# Antibody side-chain swaps against a Butyrivibrio nucleotidyltransferase domain protein

The target is a polymerase beta nucleotidyltransferase domain-containing protein from Butyrivibrio.

Target sequence: MMIATKYSIKEIKDMVRSLVEKYSADGAVIFGSYARGDATEDSDIDVMIIGGQYFDPTDVFCIADELYDISGKQVDVYEEREIDRNSEFFRNILKDGVKV

Starting antibody Fv, with heavy (HC) and light (LC) chains each numbered sequentially: VH: QVQLQQSGAELMKPGASVKISCKATGYTVTSYFMEWVKQRPGHGLEWIGEILPYSGRTHYNEKFKGKATFTADKSSNTAYMQLSSLTSEDSAVYYCARGGFSLFSGIAYWGQGTSVTVSS VL: DIKMTQSPSSMYASLGERVTITCKASQDIFNLLNWFQQKPGKSPKTLIYRASNLADGVPSRFSGSGSGQDYSLTISSLEYEDMGIYYCLQNLSYPLTFGSGTKLEIK

Predicted starting complex, target first:
């Protein structure tokens, strides 16, 4: 049984960092409420993976599943090449994001 | 060491098409956007567009839609740009260039350039 | 389209002088800005990526700074080999756009 939990940004970064290393990605950016500092116990974890040369883009699904298992939170995981570069969504990631 | 080797200079007649090649060594072409850039005297550098060879996804500067077409051959590690319906405005040096490992790294490596001259 | 306004368009400077070239973007580009050097007859060479990061093999006299819409390239002490044309590029959004270039000549 999962208990609603509000993580610190450091805890989120540590979880994400371990997955970046496991899946050979170049890095990640946390965005959304955790990055803005206004997360609640019900907040999702939002992550953009910086995949790089050795990253298999289909591994975003594995990362999302593992992050859900570790955190007990709903997660949204994207790889940077999936994101529309001209979108407001991408600009918000750049504005608010916290590098892992 | 990453290197981008472009095909040689071209002298073309108006209305013809030309295909410029850009062979990558030192990395696998599929994982990075390949950028294409035009340089004319007095006009500086113009971004033509890009291709991600992994998926075949392209983005074109609207100015060059219908003029330029990008392709890539994964087996030869080579990207291509075809220019169609050539006019004197197309006389320029054309560069291929590769971005870094992510959007945050920008354009890292440049080919040597291919001069295209369209005769009158 | 994001417009990059580069200045000056050309300049003369003396050996050992500190040189600054600027680019202004028409909107915030979040430090997604490159600087390139093009020597006569050569292809461009990347000097700076992500506004302030020195590319491999580039002399330390080159530096980049700025944020938001306003960015600068600085050469701390000009050398003869630095003559050429300098360009900025924003790589935030499509179409990618270059500044118009700064021709640097040594007097």
């Amino acid at each position: 049984m999962m208990i609603a939990t509000k993580y610190s940004i450091k805890e989120i970064k540590d979880m994400v960092r371990s997955l970046v290393e496991k899946y050979s990605a170049d890095g990640a950016v946390i965005f959304g409420s955790y990055a803005r500092g206004d997360a609640t116990e019900d907040s999702d974890i939002d992550v953009m993976i910086i995949g790089g040369q050795y990253f298999d883009p289909t591994d975003v699904f594995c990362i999302a599943d593992e992050l859900y298992d570790i955190s007990g939170k709903q997660v949204d995981v994207y790889e940077e090449r999936e994101i529309d570069r001209n979108s407001e969504f991408f600009r918000n990631i750049l504005k608010d994001g916290v590098k892992v | 060491q990453v290197q981008l080797q472009q095909s040689g200079a071209e002298l073309m007649k108006p209305g013809a098409s030309v295909k410029i090649s850009c062979k990558a060594t030192g990395y696998t072409v599929t994982s990075y956007f390949m950028e294409w850039v035009k340089q004319r005297p007095g006009h500086g550098l113009e971004w033509i567009g890009e291709i991600l060879p992994y998926s075949g996804r392209t983005h074109y500067n609207e100015k060059f839609k219908g003029k330029a077409t990008f392709t890539a051959d994964k087996s030869s590690n080579t990207a291509y740009m075809q220019l169609s319906s050539l006019t004197s405005e197309d006389s320029a040096v054309y560069y291929c260039a590769r971005g870094g490992f992510s959007l945050f790294s920008g354009i890292a490596y440049w080919g040597q350039g291919t001069s295209v001259t369209v005769s009158s | 389209d994001i417009k990059m306004t580069q200045s000056p368009s050309s300049m003369y400077a003396s050996l050992g002088e500190r040189v600054t070239i600027t680019c202004k973007a028409s909107q915030d580009i979040f430090n997604l800005l490159n600087w390139f050097q093009q020597k006569p007859g050569k292809s461009p060479k990347t000097l700076i990526y992500r506004a302030s990061n020195l590319a491999d093999g580039v002399p330390s006299r080159f530096s980049g700074s700025g944020s938001g819409q306003d960015y600068s390239l600085t050469i701390s002490s000009l050398e003869y080999e630095d003559m050429g044309i300098y360009y900025c590029l924003q790589n935030l959004s499509y179409p990618l756009t270059f500044g118009s270039g700064t021709k640097l000549e040594i007097k």

All structures and binding outcomes here are predictions from modeled interfaces, not measurements.

## 1. HC phenylalanine 101 to valine

The first swap changes HC phenylalanine 101 to valine in CDR-H3, where the ring rests against target Gln53. Predicted binding is unchanged, and the starting design remains the baseline. Valine only grazes target Asp26 and Glu80, so the ring's contact with Gln53 appears dispensable.

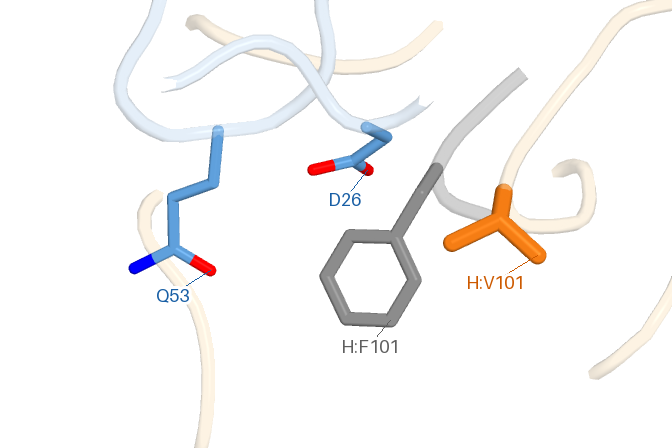
HC Phe101 to Val near target Asp26 and Gln53, with the old side chain in gray, the new one in orange and target residues in blue. Throughout, dashed lines are the polar contacts of just the one model drawn; the text follows the consensus of the predictions, so the two can differ.

## 2. HC leucine 103 to methionine

HC leucine 103, also in CDR-H3, lies against target Arg85 and hydrogen-bonds to Glu80 through its backbone. With methionine here, computed binding holds level, so leucine stays. Methionine retains the backbone bond and contacts target Glu80 and Phe90. One flexible hydrophobic side chain seems able to stand in for another.

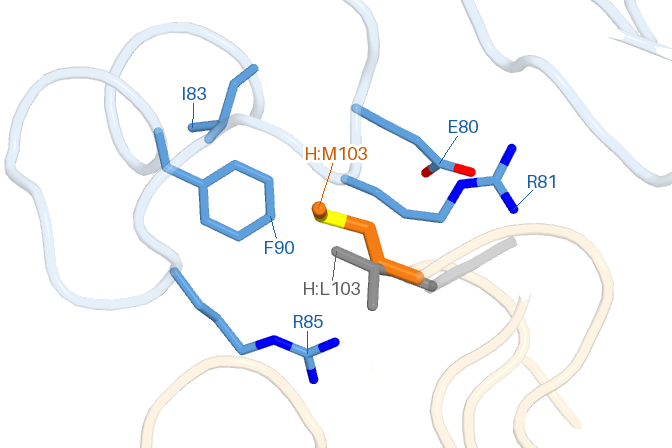
HC Leu103 to Met, with target Glu80, Arg85 and Phe90.

## 3. LC tyrosine 94 to isoleucine

This step changes LC tyrosine 94 to isoleucine in CDR-L3. The tyrosine lies against target Arg85 and Asn86, and its backbone hydrogen-bonds to Asn86. The variant is predicted to bind about as well as the baseline and is not kept. Isoleucine preserves the Arg85 contact and the backbone bond, while LC Leu92 trades target Phe90 for Arg91. The tyrosine ring is evidently not essential.

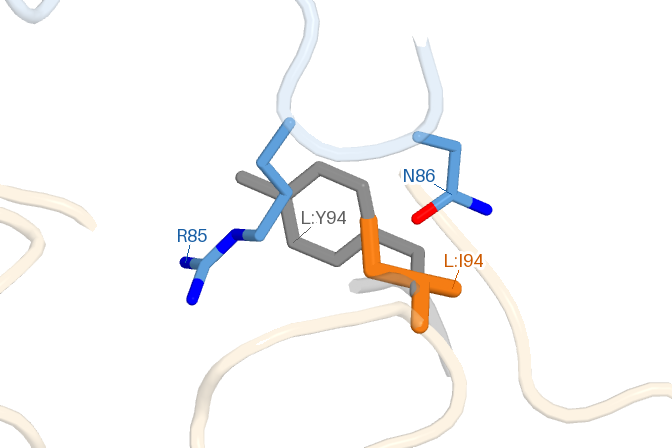
LC Tyr94 to Ile, with target Arg85 and Asn86.

## 4. HC leucine 103 to arginine

Next, HC leucine 103 becomes arginine, placing a positive charge where leucine meets target Arg85 and bonds to Glu80. Computed binding goes down sharply, and the swap is dropped. The model finds no reliable placement for the complex, so new contacts cannot be assigned. A long cation plausibly fits poorly beside target Arg85 and the hydrophobic Phe90.

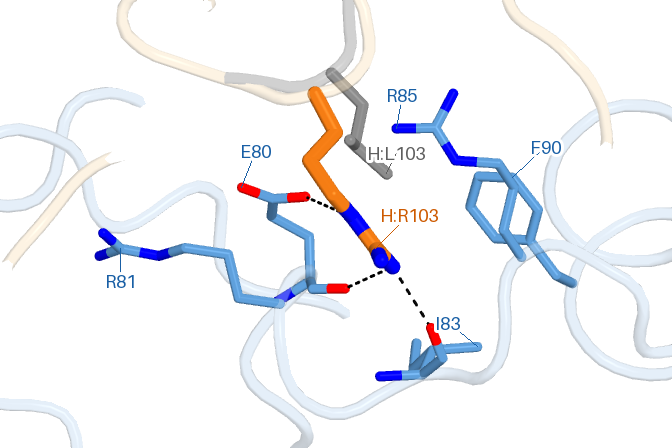
HC Leu103 to Arg, with target Glu80, Arg81, Arg85 and Phe90.

## 5. LC tyrosine 94 to histidine

LC tyrosine 94, which contacts target Arg85 and Asn86, is replaced by the smaller ring of histidine. Predicted binding is improved, and this design becomes the baseline. Histidine keeps the Arg85 contact and the backbone bond to Asn86. LC Leu92 gains target Arg91, while HC Leu103 loses its packing against Arg85. A compact polar ring may suit this polar loop, but isoleucine makes much the same contacts, so they do not explain the gain.

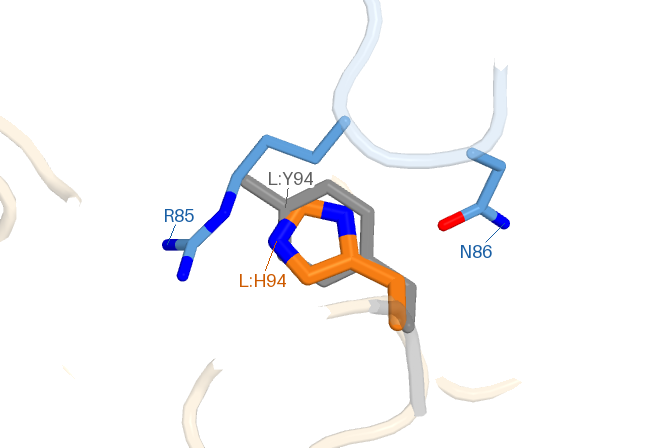
LC Tyr94 to His, with target Arg85 and Asn86.

## 6. HC leucine 103 to methionine

The swap of HC leucine 103 to methionine is repeated on the new baseline, where leucine both touches target Glu80 and bonds to it through the backbone. Predicted binding is again unchanged, and leucine is retained. Methionine lies against target Glu80, Arg85 and Phe90, with backbone bonds to Glu80 and Arg85. Its wider reach brings no evident benefit.

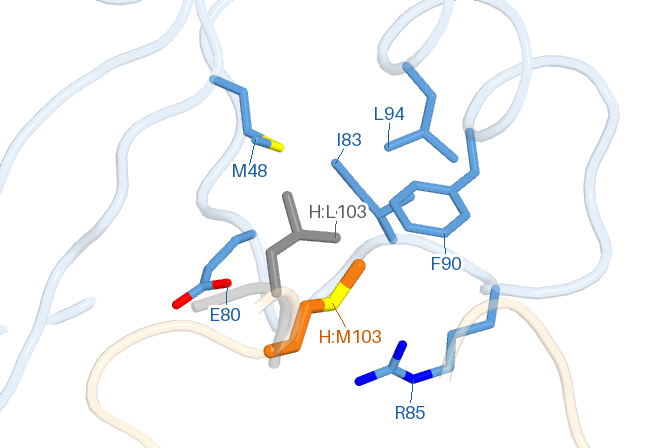
HC Leu103 to Met, with target Met48, Glu80, Arg85 and Phe90.

## 7. HC tyrosine 32 to arginine

In CDR-H1, HC tyrosine 32 sits against target Gln53. Changed to arginine, it yields a variant that is predicted to bind worse and is set aside. Arginine only skims target Gly52 and Arg81, and LC Leu92 loses target Arg91. The likely cost is giving up a flat packing surface while bringing a positive charge near Arg81.

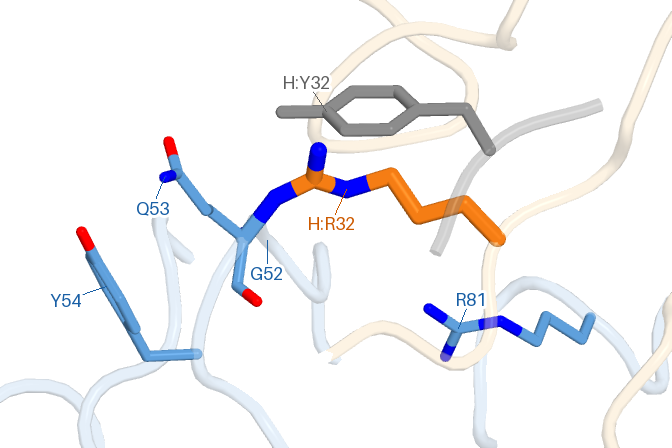
HC Tyr32 to Arg, with target Gly52, Gln53 and Arg81.

## 8. HC leucine 103 to glutamine

This swap turns HC leucine 103, the contact for target Glu80, into the polar but uncharged glutamine. Computed binding goes down, and the baseline stands. Glutamine hydrogen-bonds to both the side chain and backbone of target Glu80 and rests against Arg81, while its own backbone bonds to Glu80 and Arg85. HC Leu52 loses target Arg81. Taken with methionine and arginine, this suggests that the position needs hydrophobic character, which added hydrogen bonds do not replace.

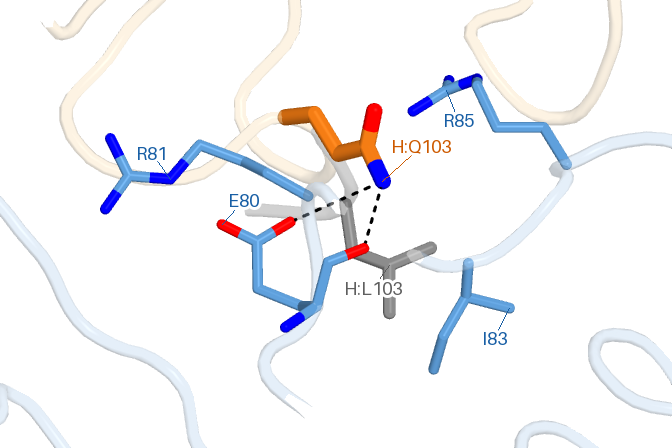
HC Leu103 to Gln, with target Glu80, Arg81 and Arg85 and the old binder laid onto the new pose.

## 9. HC tyrosine 54 to phenylalanine

Changing HC tyrosine 54 to phenylalanine removes the hydroxyl from a CDR-H2 ring that lies against target Pro57. Computed binding stays about the same, and tyrosine remains. Phenylalanine keeps the Pro57 contact, although LC Leu92 loses target Arg91. Aromatic rings pack well against proline, and the hydroxyl seems to add little.

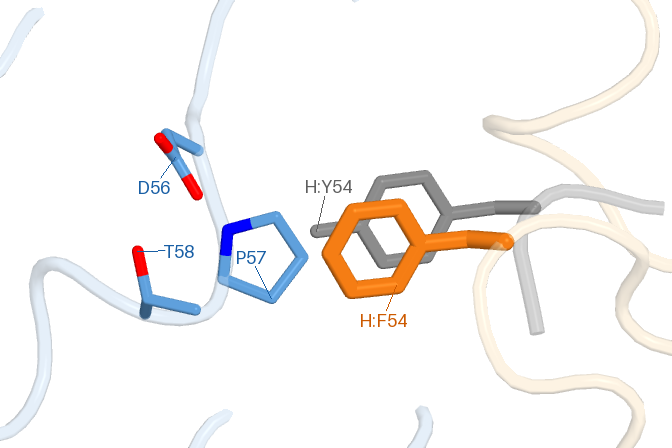
HC Tyr54 to Phe, with target Asp56, Pro57 and Thr58.

## 10. LC leucine 92 to glutamate

LC leucine 92 in CDR-L3 contacts target Phe90 and Arg91, and its backbone bonds to Arg85. When it becomes glutamate, predicted binding is reduced, and the swap is discarded. Glutamate forms a salt bridge with target Arg91 and touches Leu94, but loses the Phe90 contact and the backbone bond. Hydrogen bonds also appear from HC Arg57 to target Glu82, and from HC Leu103 and LC His94 to target Arg85. These gains may not repay the cost of stripping water from a charge beside a hydrophobic patch.

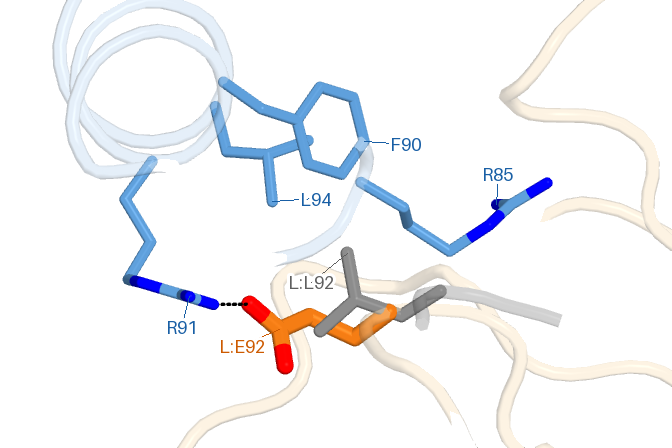
LC Leu92 to Glu, with target Arg85, Phe90, Arg91 and Leu94.

## 11. HC serine 102 to aspartate

The next swap is HC serine 102 to aspartate, at a CDR-H3 position that hydrogen-bonds to target Glu80. The variant is predicted to bind better and becomes the baseline. Aspartate gives up that bond and rests against target Ile50. Its neighbor HC Leu103 gains packing against target Ile83 and Arg85 and a backbone bond to Arg85, and LC Arg50 no longer sits close to the like-charged target Lys99. Aspartate has no obvious charge partner, so the benefit probably comes indirectly from how the loop settles.

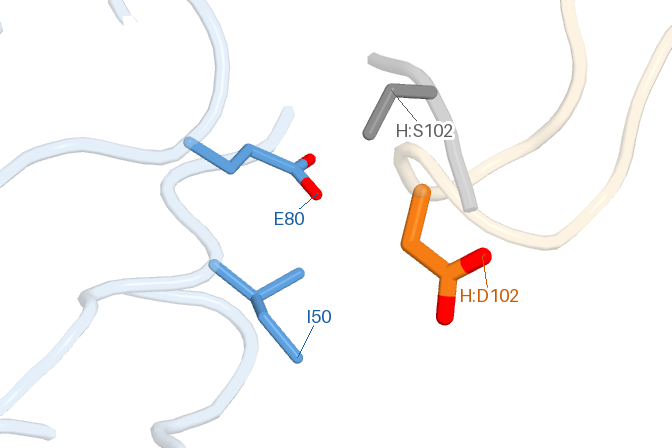
HC Ser102 to Asp, with target Ile50 and Glu80 and the old binder laid onto the new pose.

## 12. HC aspartate 102 to tryptophan

HC aspartate 102, now against target Ile50, is exchanged for the much larger tryptophan. Predicted binding is greatly reduced, so aspartate stays. Tryptophan also touches Ile50, but HC Leu103 loses target Ile83 and Phe90, and LC Arg50 is again near target Lys99. The bulky ring likely unseats the loop that the smaller residue accommodates.

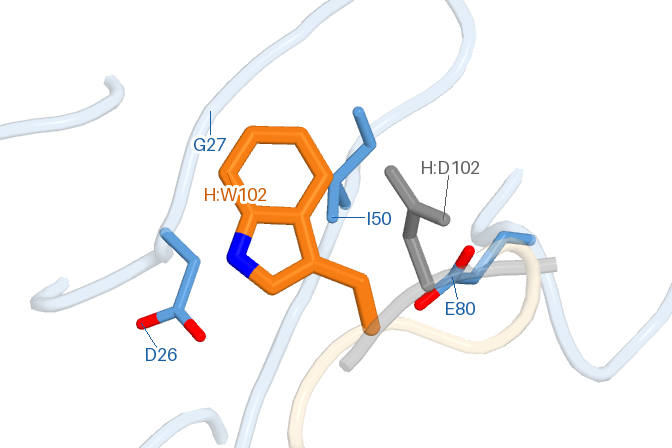
HC Asp102 to Trp, with target Asp26, Ile50 and Glu80.

## 13. LC serine 93 to arginine

This step changes LC serine 93 to arginine in CDR-L3, where serine only brushes target Arg85, Asn86 and Arg91. Computed binding goes down, and serine is retained. Arginine lies along target Asn86 and hydrogen-bonds to its backbone. However, HC Leu103 loses target Ile83, LC Phe30 loses target Leu94, and LC Leu92 loses target Arg91. A large cation near the target's arginines may disturb more packing than its new bond is worth.

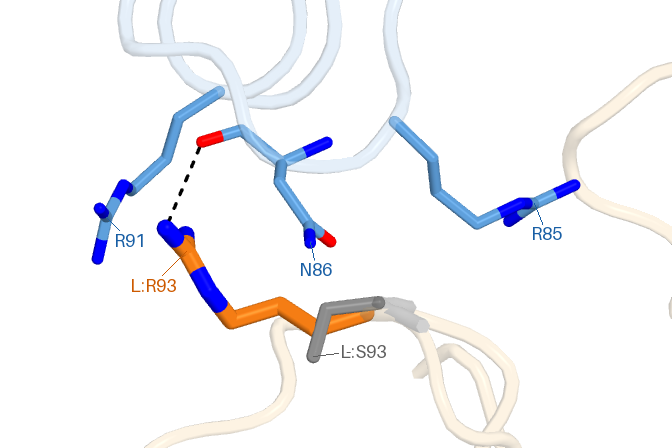
LC Ser93 to Arg, with target Arg85, Asn86 and Arg91.

## 14. HC tyrosine 54 to histidine and HC arginine 57 to glutamate

Two CDR-H2 swaps come together: HC tyrosine 54 to histidine and HC arginine 57 to glutamate. The tyrosine rests on target Pro57, while the arginine bonds to the backbone of target Arg81 and touches Glu82. The pair is predicted to bind far worse, and neither swap is kept. Histidine makes no lasting contact, and glutamate only grazes Arg81. HC Leu103 also loses packing against target Ile83 and Arg85, and LC Leu32 loses target Phe90. Reversing a charge beside Glu82 and losing the proline contact are both plausible causes, and their effects cannot be separated.

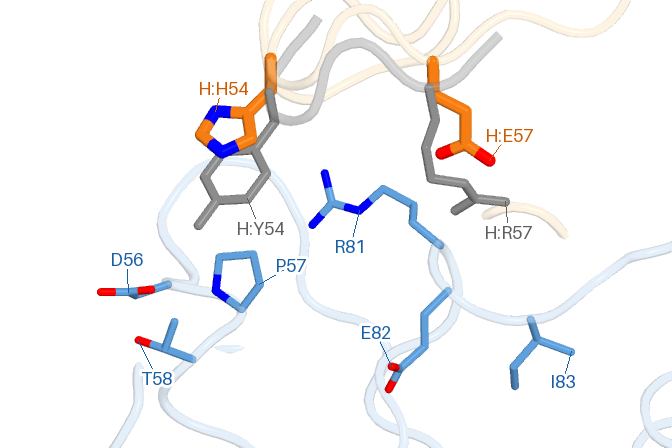
HC Tyr54 to His and HC Arg57 to Glu, with target Pro57, Arg81 and Glu82.

## 15. LC leucine 32 to proline

LC leucine 32 in CDR-L1, which contacts target Phe90 and Leu94, is changed to proline. Computed binding goes down steeply, and the baseline is unaltered. No dependable bound arrangement emerges. Proline is shorter, restricts the backbone and lacks an amide hydrogen, so it may both lose the hydrophobic contact and distort the loop.

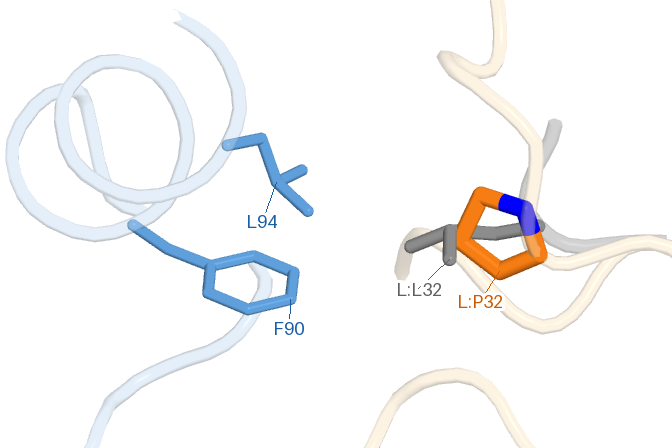
LC Leu32 to Pro, with target Phe90 and Leu94 and the variant laid onto the earlier design's pose.

## 16. HC aspartate 102 to asparagine and LC leucine 92 to asparagine

This step pairs HC aspartate 102 to asparagine with LC leucine 92 to asparagine. The aspartate touches target Ile50, and the leucine touches target Phe90 and Arg91. Predicted binding is strongly reduced, and both swaps are dropped. HC Asn102 still meets Ile50, whereas LC Asn92 hardly reaches target Arg85, Phe90 or Leu94. The lost light-chain packing is the visible change, but removing the aspartate's charge could matter as well.

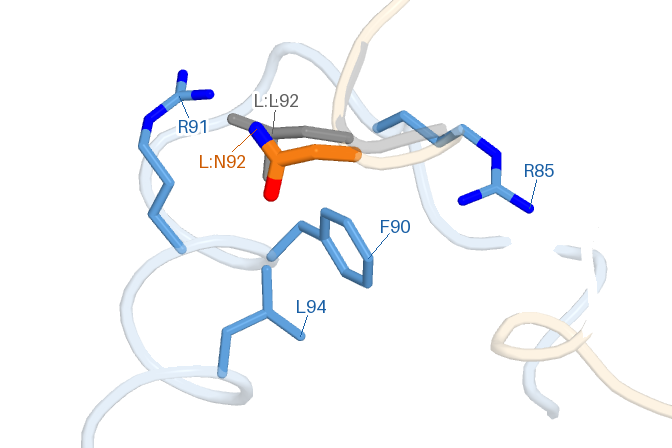
LC Leu92 to Asn, with target Arg85, Phe90, Arg91 and Leu94.

## 17. HC phenylalanine 101 to lysine and LC leucine 92 to glutamine

Here HC phenylalanine 101 changes to lysine, and LC leucine 92 to glutamine. In the baseline, the phenylalanine only skims target Ile50 and Glu80, while the leucine lies against target Phe90 and Arg91. Computed binding goes up, and both swaps enter the baseline. Lysine remains at the margin, and glutamine contacts target Leu94. HC Phe104 gains target Val29, while HC Leu103 loses packing against Arg85. Glutamine may offer glutamate's reach without its charge, and lysine may complement the acidic Glu80, but neither swap can be credited alone.

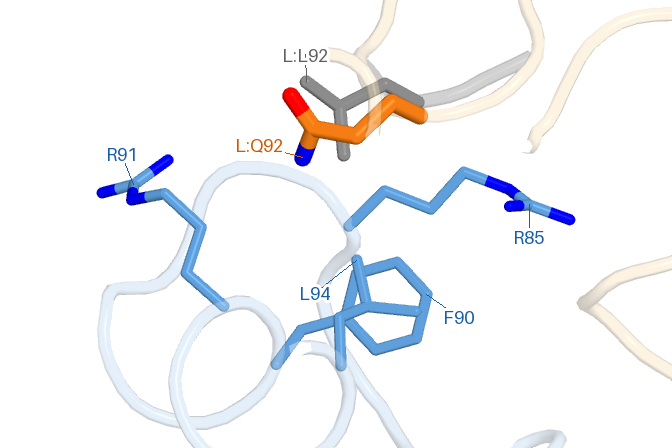
LC Leu92 to Gln, with target Arg85, Phe90, Arg91 and Leu94.

## 18. HC leucine 52 to threonine

HC leucine 52 in CDR-H2 lies against target Arg81 and is shortened to threonine. The variant is predicted to bind worse, so leucine stays. Threonine scarcely reaches Arg81, which HC Pro53 now touches. HC Ser31 loses its bond to the backbone of target Gln53, and HC Arg57 loses its packing and bond with target Glu82. Leucine probably supports the nonpolar stem of Arg81 and helps hold the neighboring contacts in place.

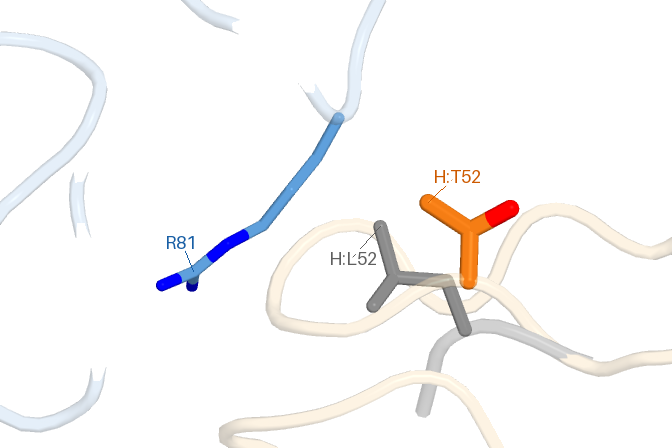
HC Leu52 to Thr, with target Arg81.

## What the target wants from a binder

The best design is the baseline from step 17, carrying HC Lys101, HC Asp102, LC Gln92 and LC His94. It is predicted to bind far better than the starting antibody, and its interface is modeled with confidence.

Final sequence: VH: QVQLQQSGAELMKPGASVKISCKATGYTVTSYFMEWVKQRPGHGLEWIGEILPYSGRTHYNEKFKGKATFTADKSSNTAYMQLSSLTSEDSAVYYCARGGKDLFSGIAYWGQGTSVTVSS VL: DIKMTQSPSSMYASLGERVTITCKASQDIFNLLNWFQQKPGKSPKTLIYRASNLADGVPSRFSGSGSGQDYSLTISSLEYEDMGIYYCLQNQSHPLTFGSGTKLEIK

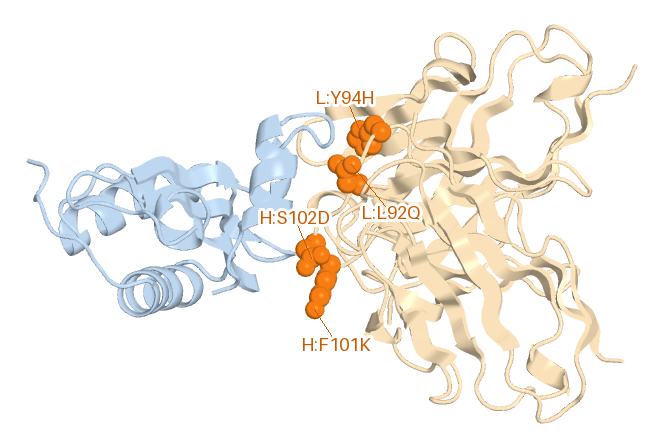
The final complex, with the target in pale blue, the binder in pale orange and side chains that differ from the start as orange spheres.

The predictions favor hydrophobic cover for the target patch formed by Val29, Met48, Phe90 and Leu94. HC Leu103, HC Phe104, LC Phe30 and LC Leu32 provide it, although neither phenylalanine is varied here. HC position 103 accepts leucine or methionine, but does worse with glutamine and much worse with arginine.

Target residues 80 to 86 take a mix of packing and backbone hydrogen bonds. HC Phe33 and HC Leu52 support target Arg81, and HC Arg57 bonds to the backbone of Arg81 and Glu82. The backbones of HC Ser31, HC Leu103, LC Asn91 and LC His94 hold this same stretch, with histidine the preferred side chain tried at LC position 94. Aromatic rings at HC positions 32 and 54 suit target Gln53 and Pro57.

The predictions also favor small aspartate at HC position 102, and HC Lys101 together with LC Gln92. They argue against bulk at HC position 102, a shorter polar residue at HC position 52, proline at LC position 32, glutamate at LC position 92, and new arginines near target Arg81, Arg85 or Arg91. At this site, an added hydrogen bond or salt bridge is not enough to raise predicted binding when nearby packing is lost.